# Changing a nanobody against a TrfB repressor domain protein

The target is a TrfB transcriptional repressor protein domain-containing protein from Pseudomonadota.

Target sequence: MRGKKRLTAQEFETIRPYLSRLKERNIHAIYQILVEGRKQTDVADELGVTTKAVSQMVGKAWQSHIERGERPEGWMSLSVTLPPDMAEIVKDMERKARENLTKGHS

Starting nanobody, numbered sequentially along the chain: EVQLVESGGGLVQAGGSLRLSCAASGSISNFYMSRWYRQAPGKQRELVASIYSDGFTIYVDSVKGRFTISRDNAENTLYLQMNSLKPEDTAVYYCWDSVDRSYEISYWGQGTQVTVSS

Co-folded model of the target and the binder:
């Protein structure tokens, strides 16, 4: 069972400028899923698209949150150019660090 | 030059209501979205609510059901209706407008004080 990805309204609004290439309907759908917790299948039905299409756009929005979301107090941002295998390691390190924030102190 | 001017702040008893207004002093032919933010003493400025040009609204959990954001496009005025006010709503409230989807052309107001006494 995969974990449910959720954002607060403030976290969503922080990544909003990075969603500017999406149509407004899709931006609002992402909000309804990630912030309000609506089922992707229900939203796909409303939009008249496949659930796969909804899942892909939600995944891109979530990735924007991981890469460009609110910076926790005391964190630093770095710009790097790395070989692909090392870039994946660095992305994984940041993802795990952010996961620890949502779990509290650990 | 565009300036945003907030009004409607003041002192109110817990449980009371206030309506904030934010008027543009210049000509804004387009806008993409508007927001209210607030900053309590010793805290960072935080989002309260957003309204998009198509009428879509977003609220933070702490104000859902109590606050209503709206915009009169003909008068170019943003509103925040605040009901069931609590002492923790005490803050300086700021309006913010963005003309474009990437927030490259945006404006802040000077702020209006809201104080909720218990």
């Amino acid at each position: 069972m995969r974990g449910k990805k959720r954002l607060t309204a403030q976290e969503f609004e922080t990544i909003r400028p990075y969603l500017s290439r999406l149509k407004e309907r899709n931006i609002h759908a992402i909000y309804q899923i990630l912030v309000e917790g609506r089922k992707q299948t229900d939203v796909a039905d409303e939009l008249g698209v496949t659930t796969k299409a909804v899942s892909q756009m939600v995944g891109k929005a979530w990735q924007s949150h991981i890469e460009r979301g609110e910076r926790p107090e005391g964190w630093m941002s770095l710009s790097v150019t790395l070989p692909p295998d090392m870039a994946e390691i660095v992305k994984d390190m940041e993802r795990k660090a952010r996961e620890n924030l949502t779990k509290g102190h650990s | 030059e565009v300036q945003l001017v907030e009004s409607g702040g003041g002192l109110v008893q817990a449980g009371g209501s206030l309506r904030l207004s934010c008027a543009a002093s210049g000509s804004i032919s387009n806008f993409y979205m508007s927001r209210w933010y607030r900053q309590a003493p010793g805290k960072q400025r935080e989002l309260v609510a957003s309204i998009y040009s198509d009428g879509f609204t977003i609220y933070v959990d702490s104000v859902k059901g109590r606050f209503t954001i709206s915009r009169d496009n003909a008068e170019n005025t943003l509103y925040l209706q605040m009901n069931s006010l609590k002492p923790e709503d005490t803050a300086v409230y700021y309006c913010w407008d963005s003309v474009d989807r990437s927030y490259e052309i945006s404006y802040w107001g000077q702020g209006t004080q809201v104080t909720v006494s218990s």

All structures here are computer models, and the binding outcomes are predicted from them rather than measured.

## S50G + I58E

Both changes fall in the nanobody's CDR2 loop. S50 hydrogen-bonds to target E13, while I58 rests against target F12, E13 and Y31.

The modelled interaction gets much weaker, and the starting nanobody remains the running best. The design has no reliable binding arrangement from which to read new contacts. Glycine removes the hydroxyl that bonded to E13, and glutamate brings a negative charge close to that same acidic residue. Either could account for the loss.

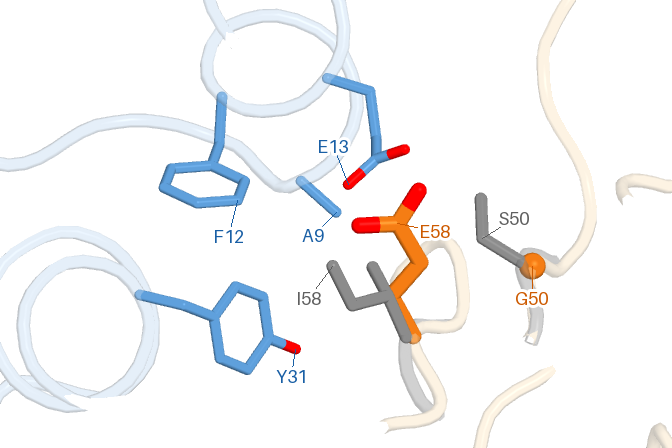
S50G + I58E overlaid on the earlier pose near target A9, F12, E13 and Y31, with old side chains gray, new ones orange and target residues blue. The close-ups each come from a single predicted structure, whose polar contacts are dashed; only those that persist from model to model count as bonds in the text.

## I58F + S102Q

This design puts an aromatic ring in place of I58, which touches target F12, E13 and Y31. It also lengthens S102 in CDR3, a residue that only grazes target P17 and S20.

A large predicted loss follows, and neither change is kept. The nanobody cannot be placed on the target with confidence. Phenylalanine is hydrophobic like isoleucine, but its broad, rigid ring may not fit the same space. The glutamine could also be responsible.

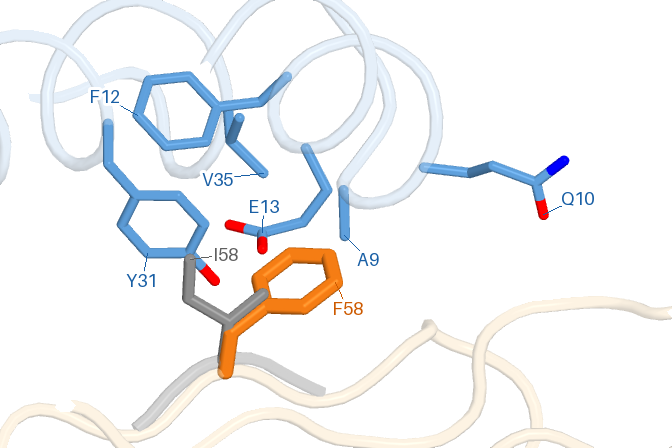
I58F overlaid on the earlier pose, with target F12, E13, Y31 and V35.

## T57I + S102T

T57 in CDR2 makes no lasting contact with the target, and S102 lies at the edge of the interface, brushing target P17 and S20.

Together the changes are predicted to stabilize the complex, so this design becomes the running best. I57 still has no lasting contact, T102 brushes the same residues, and nanobody Y52 actually loses its hydrogen bond to target R16. The contacts do not explain the gain. Threonine branches close to the backbone and may steady CDR3, but its effect cannot be separated from that of I57.

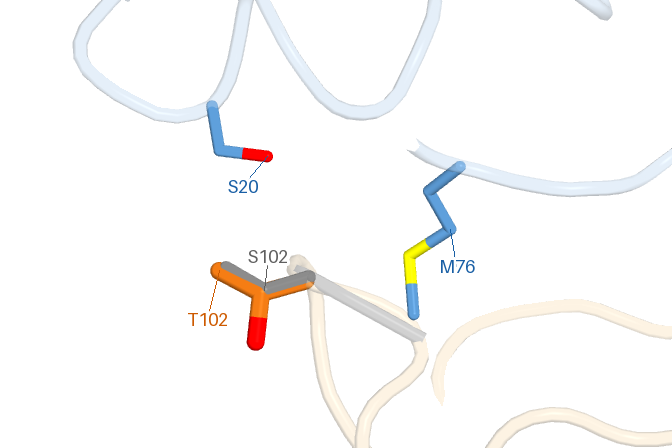
S102T near target S20 and M76, with the previous nanobody overlaid on the new pose.

## R101H + T102L

R101 in CDR3 forms a salt bridge with target E24, hydrogen-bonds to the backbone of target S20 and L22, and lies against S20. It also sits near the like-charged target R16. Its neighbor T102 makes only glancing contact with target P17 and S20.

The modelled interaction gets weaker, and both changes are dropped. H101 keeps only the packing against S20, while L102 stays peripheral. Histidine is shorter than arginine and mostly uncharged, so the missing salt bridge and hydrogen bonds are the likeliest cause.

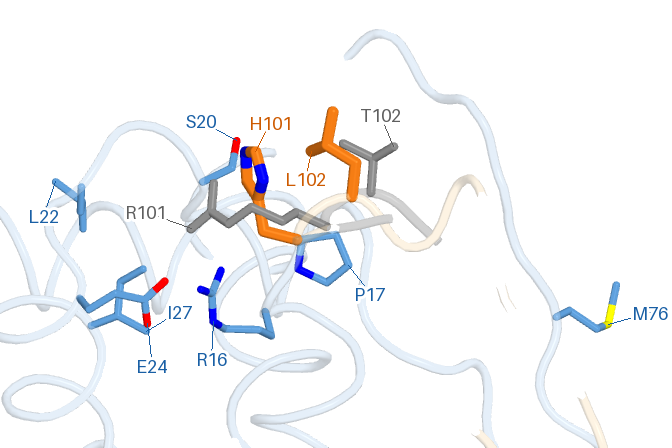
R101H + T102L among target R16, P17, S20, L22 and E24.

## F56V + Y103F

F56 in CDR2 lies against target H28 and Y31, and Y103 in CDR3 against target R16 and P17. The design shrinks the first and removes the hydroxyl from the second.

This pair is predicted to destabilize the complex and is set aside. V56 reaches only H28, and F103 only P17. Elsewhere, nanobody Y52 regains its bond to target R16, but Y32 stops packing against that residue and I58 loses target F12. Valine probably covers too little of the aromatic patch, although the change at 103 may contribute.

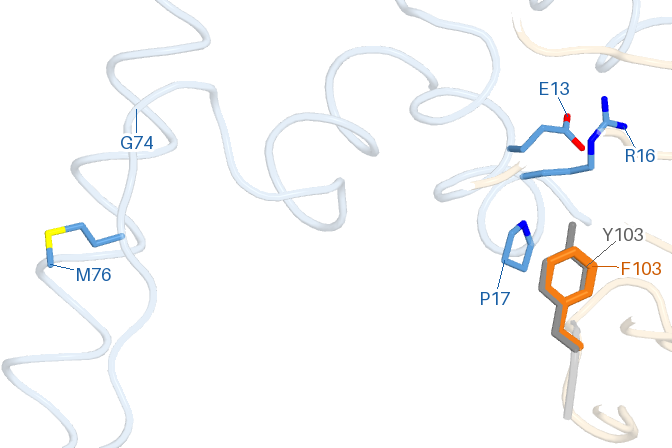
Y103F with target E13, R16, P17 and M76.

## Y32G

Nanobody Y32, in CDR1, both packs against and hydrogen-bonds to target R16 and E24. Glycine removes its side chain entirely.

The result is a large predicted loss, so the tyrosine stays. No dependable pose emerges. Because this change is made alone, it points directly to position 32: the ring and hydroxyl probably anchor the nanobody at these oppositely charged target residues. Glycine may also loosen the loop.

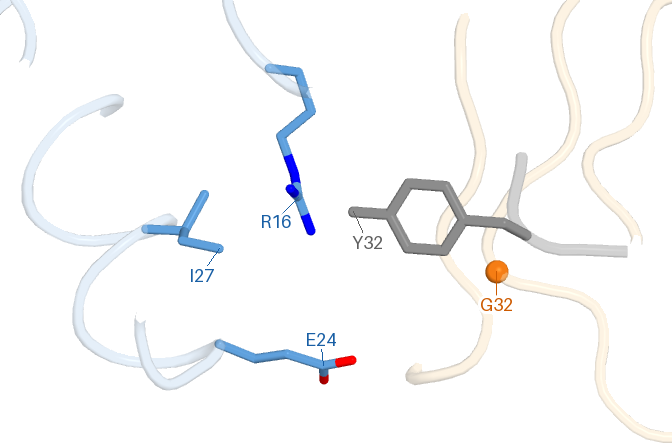
Y32G beside target R16, E24 and I27.

## R35I

Nanobody R35 concentrates on target E13, forming a salt bridge, hydrogen-bonding to its backbone and packing against it.

With isoleucine here, the modelled interaction gets far weaker, and the running best stands. The model finds no convincing placement for the nanobody. A short hydrocarbon side chain can neither balance the charge of E13 nor donate a hydrogen bond, which suggests that this glutamate needs a positive partner when the nanobody covers it.

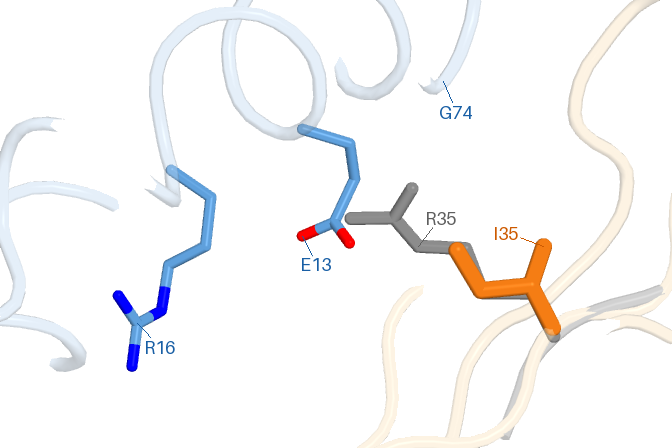
R35I overlaid on the earlier pose, with target E13, R16 and G74.

## Y103G

This design strips the side chain from nanobody Y103, which rests on target R16 and P17.

Predicted binding is essentially unchanged, and the glycine is not adopted. G103 has no persistent target contact, and the pose shifts. Nanobody Y32 no longer packs against target R16, and R35 loses its bond to the E13 backbone, while R101 is no longer close to the repelling charge of R16. These effects may offset one another. The tyrosine at 103 appears dispensable, a reminder that touching the target need not mean contributing much.

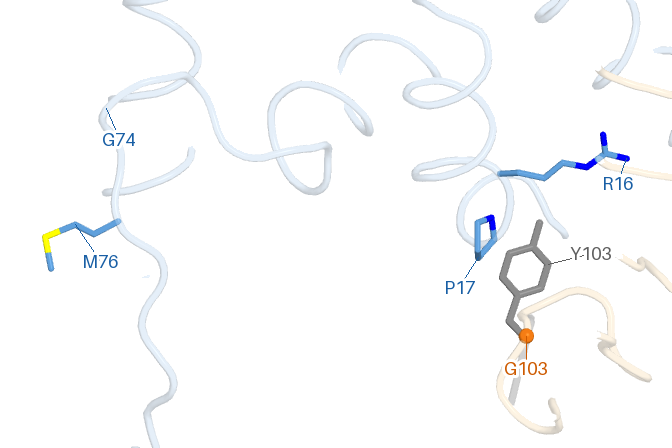
Y103G with target R16, P17, G74 and M76.

## F56Y

Here a hydroxyl is added to nanobody F56, whose ring contacts target H28 and Y31.

The change is predicted to destabilize the complex, so phenylalanine is retained. Y56 keeps the ring contacts and adds a hydrogen bond to target Q32. Nanobody Y52 and R101 gain packing against target H28 and E24 respectively, while I58 loses target F12. The added contacts do not account for a loss. One possibility is that the hydroxyl gives up more in leaving water than it recovers at the interface.

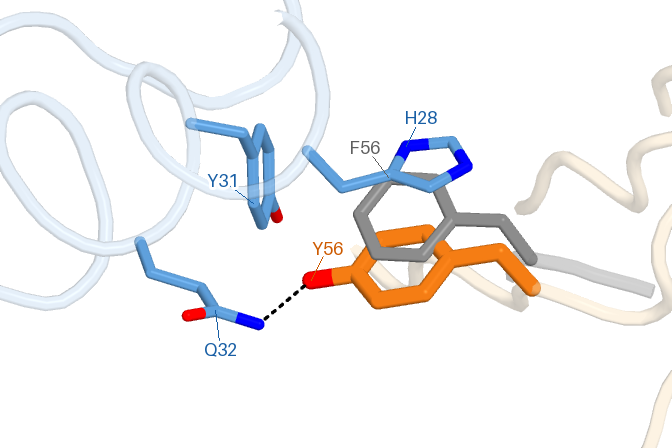
F56Y next to target H28, Y31 and Q32.

## I58R + E104L

Nanobody I58, in contact with target F12, E13 and Y31, becomes a long, positive residue. E104 in CDR3, which has no regular target contact, becomes hydrophobic.

The modelled interaction weakens sharply, and neither change is carried forward. The pose is too uncertain to interpret. Arginine might seem a natural partner for E13, but nanobody R35 already fills that role, and another charge may sit poorly against the neighboring rings. An effect of L104 on the loop cannot be excluded.

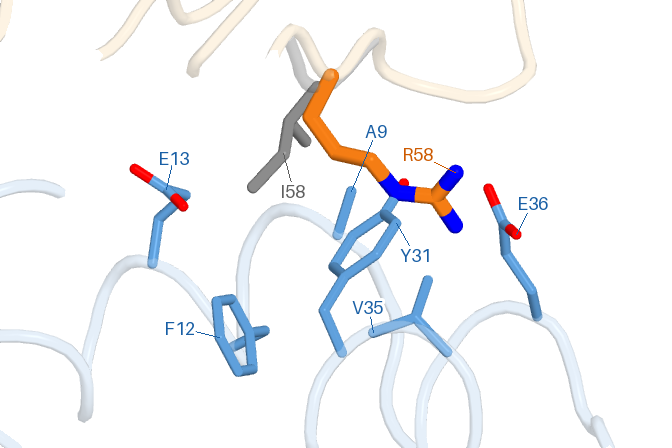
I58R overlaid on the earlier pose near target F12, E13, Y31 and E36.

## Y103L

Nanobody Y103, lying against target R16 and P17, is now exchanged for a medium-sized aliphatic residue.

This brings a predicted gain, and Y103L joins T57I + S102T in the running best. L103 touches the same target residues, although nanobody R101 loses its packing against target S20. Since glycine was about as good as tyrosine, a plausible reading is that the bulky ring costs as much as it provides. Leucine may supply the hydrophobic contact with P17 in a shape that fits more easily.

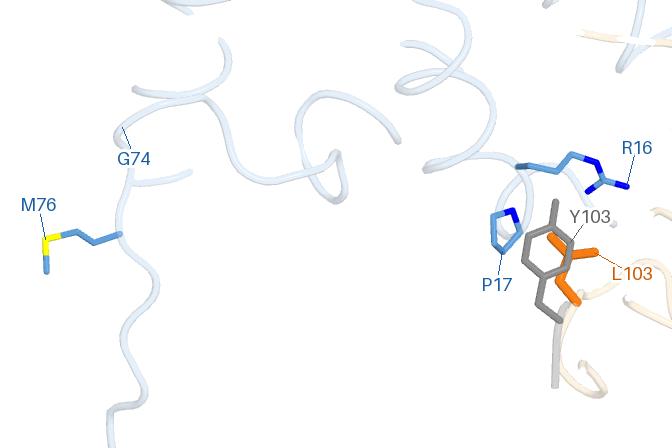
Y103L with target R16, P17, G74 and M76.

## R101Y + L103M

Nanobody R101 holds target E24 through a salt bridge and the S20 and L22 backbone through hydrogen bonds. L103 contacts target R16 and P17.

The pair is predicted to destabilize the complex severely, leaving the running best as it is. M103 preserves leucine's contacts, whereas Y101 only skims target R16 and S20. That contrast suggests position 101 is the main cause: like histidine, tyrosine fails to reproduce arginine's polar network.

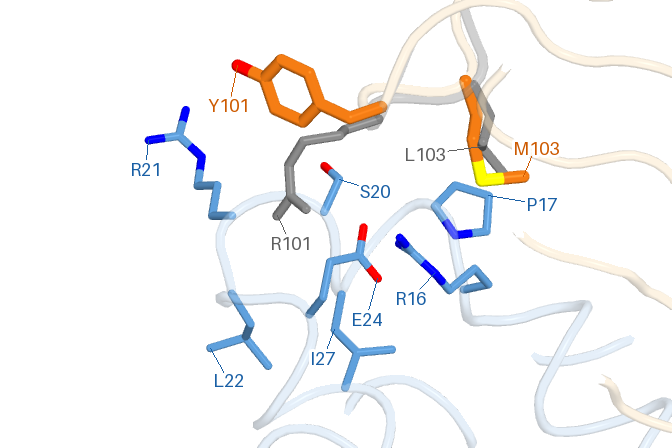
R101Y + L103M among target R16, P17, S20, L22 and E24.

## N30S + M33V

These changes lie in CDR1, on either side of nanobody Y32. N30 has no stable target contact, and M33 only just reaches target E13.

The modelled interaction gets stronger, and both changes enter the running best. Neither new residue contacts the target consistently. Instead, nanobody Y52 gains packing against target E13, and R101 regains it against S20. Nanobody Y32 and L103 stop packing against target R16, and R101 is no longer near its charge. The benefit may come from a subtle reseating of the loops, and cannot be assigned to either change alone.

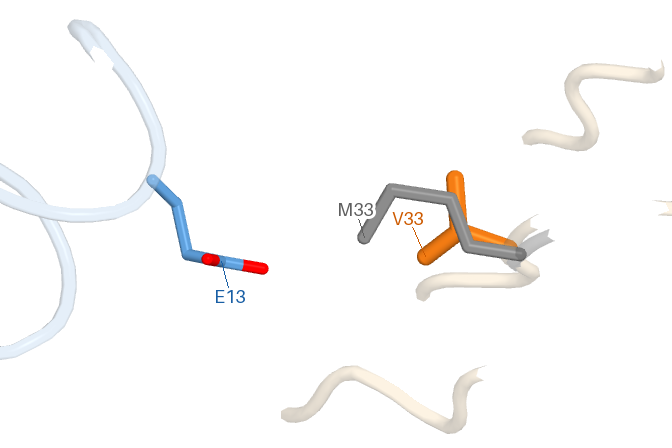
M33V near target E13.

## F56Y in the updated nanobody

Tyrosine is tried again at position 56, now with L103, S30 and V33 present. Nanobody F56 still rests on target H28 and Y31.

Once more there is a predicted loss, and F56 stays. Y56 keeps the ring contacts, this time without a bond to target Q32. The hydroxyl is unfavorable with or without that bond, which supports the inference that this site prefers a nonpolar ring.

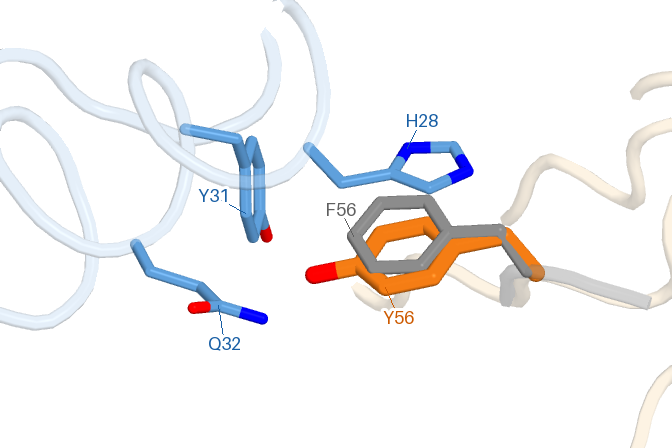
F56Y with target H28, Y31 and Q32.

## I58V + R101F

In the running best, I58 touches target E13 and Y31. R101 bridges to target E24, packs against S20 and bonds to the S20 and L22 backbone.

The modelled interaction gets much weaker, and the design is discarded. V58 keeps isoleucine's contacts and adds target A9. F101 still lies against S20 and bonds to it through its own backbone, but the salt bridge and the bond to L22 disappear. Losing arginine is again the likelier cause, though valine is not tested alone.

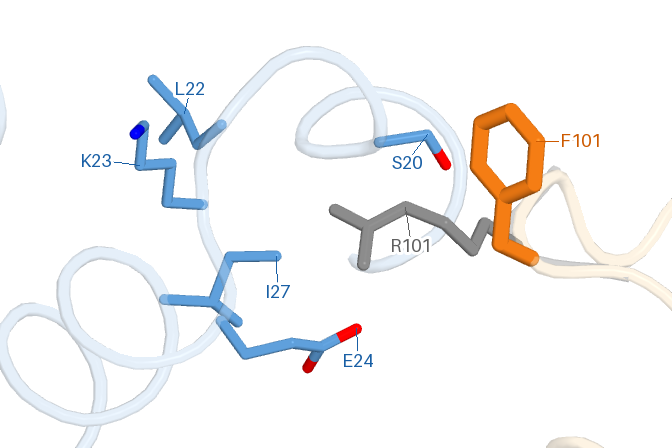
R101F beside target S20, L22, K23 and E24.

## I58D + L103I

This design places a short acid at nanobody position 58, where isoleucine contacts target E13 and Y31. It also moves the branch point of L103, which touches target P17.

The predicted loss is large, and neither change is kept. No trustworthy pose is found. Aspartate, like glutamate earlier, would probably repel E13 and give up hydrophobic contact with Y31. The share due to I103 is unknown.

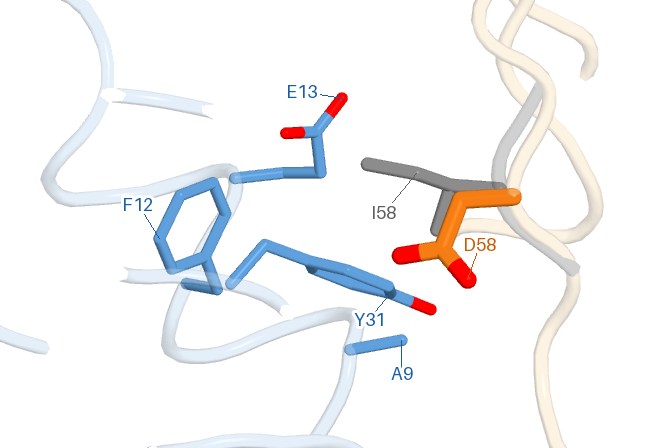
I58D overlaid on the earlier pose, with target A9, F12, E13 and Y31.

## The resulting nanobody

The best design overall carries N30S + M33V + T57I + S102T + Y103L. Its modelled interaction is much stronger than that of the starting nanobody, and its interface is predicted with confidence.

Final sequence: EVQLVESGGGLVQAGGSLRLSCAASGSISSFYVSRWYRQAPGKQRELVASIYSDGFIIYVDSVKGRFTISRDNAENTLYLQMNSLKPEDTAVYYCWDSVDRTLEISYWGQGTQVTVSS

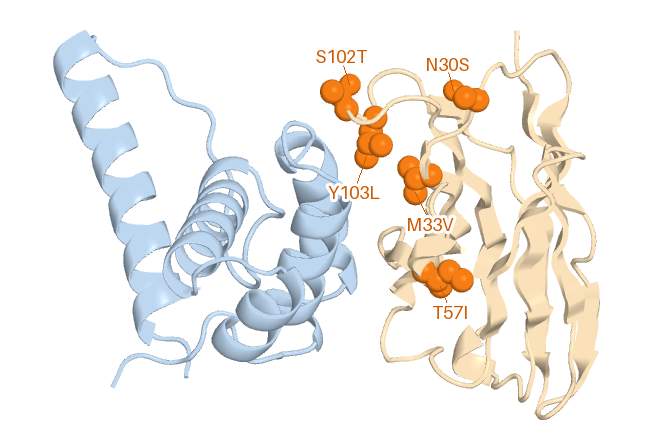
The whole final complex, with the target pale blue, the nanobody pale orange and the side chains that differ from the start as orange spheres.

## What this target wants from a binder

The predictions favor keeping a polar core around target E13, R16 and E24. Nanobody R35 supplies a positive charge for E13, supported by hydrogen bonds from S50 and Y52, while framework L47 packs against target Q10 and E13. Nanobody Y32 links R16 and E24, and R101 pairs with E24 while reaching the backbone of the target loop at S20 and L22. The evidence is most direct for Y32 and R35, each changed alone. Every design that replaces R101 with a ring also fares worse, though always with a second change.

Around that core, the models favor well-fitted nonpolar side chains: phenylalanine at 56 against target H28 and Y31, isoleucine at 58 against E13 and Y31, and leucine at 103 against P17. They disfavor a hydroxyl on the ring at 56 and, judging from paired changes, charge or extra bulk at 58. The predicted gains come from leaving the anchors intact and adjusting their surroundings, at 103 and in the pairs 30 with 33 and 57 with 102.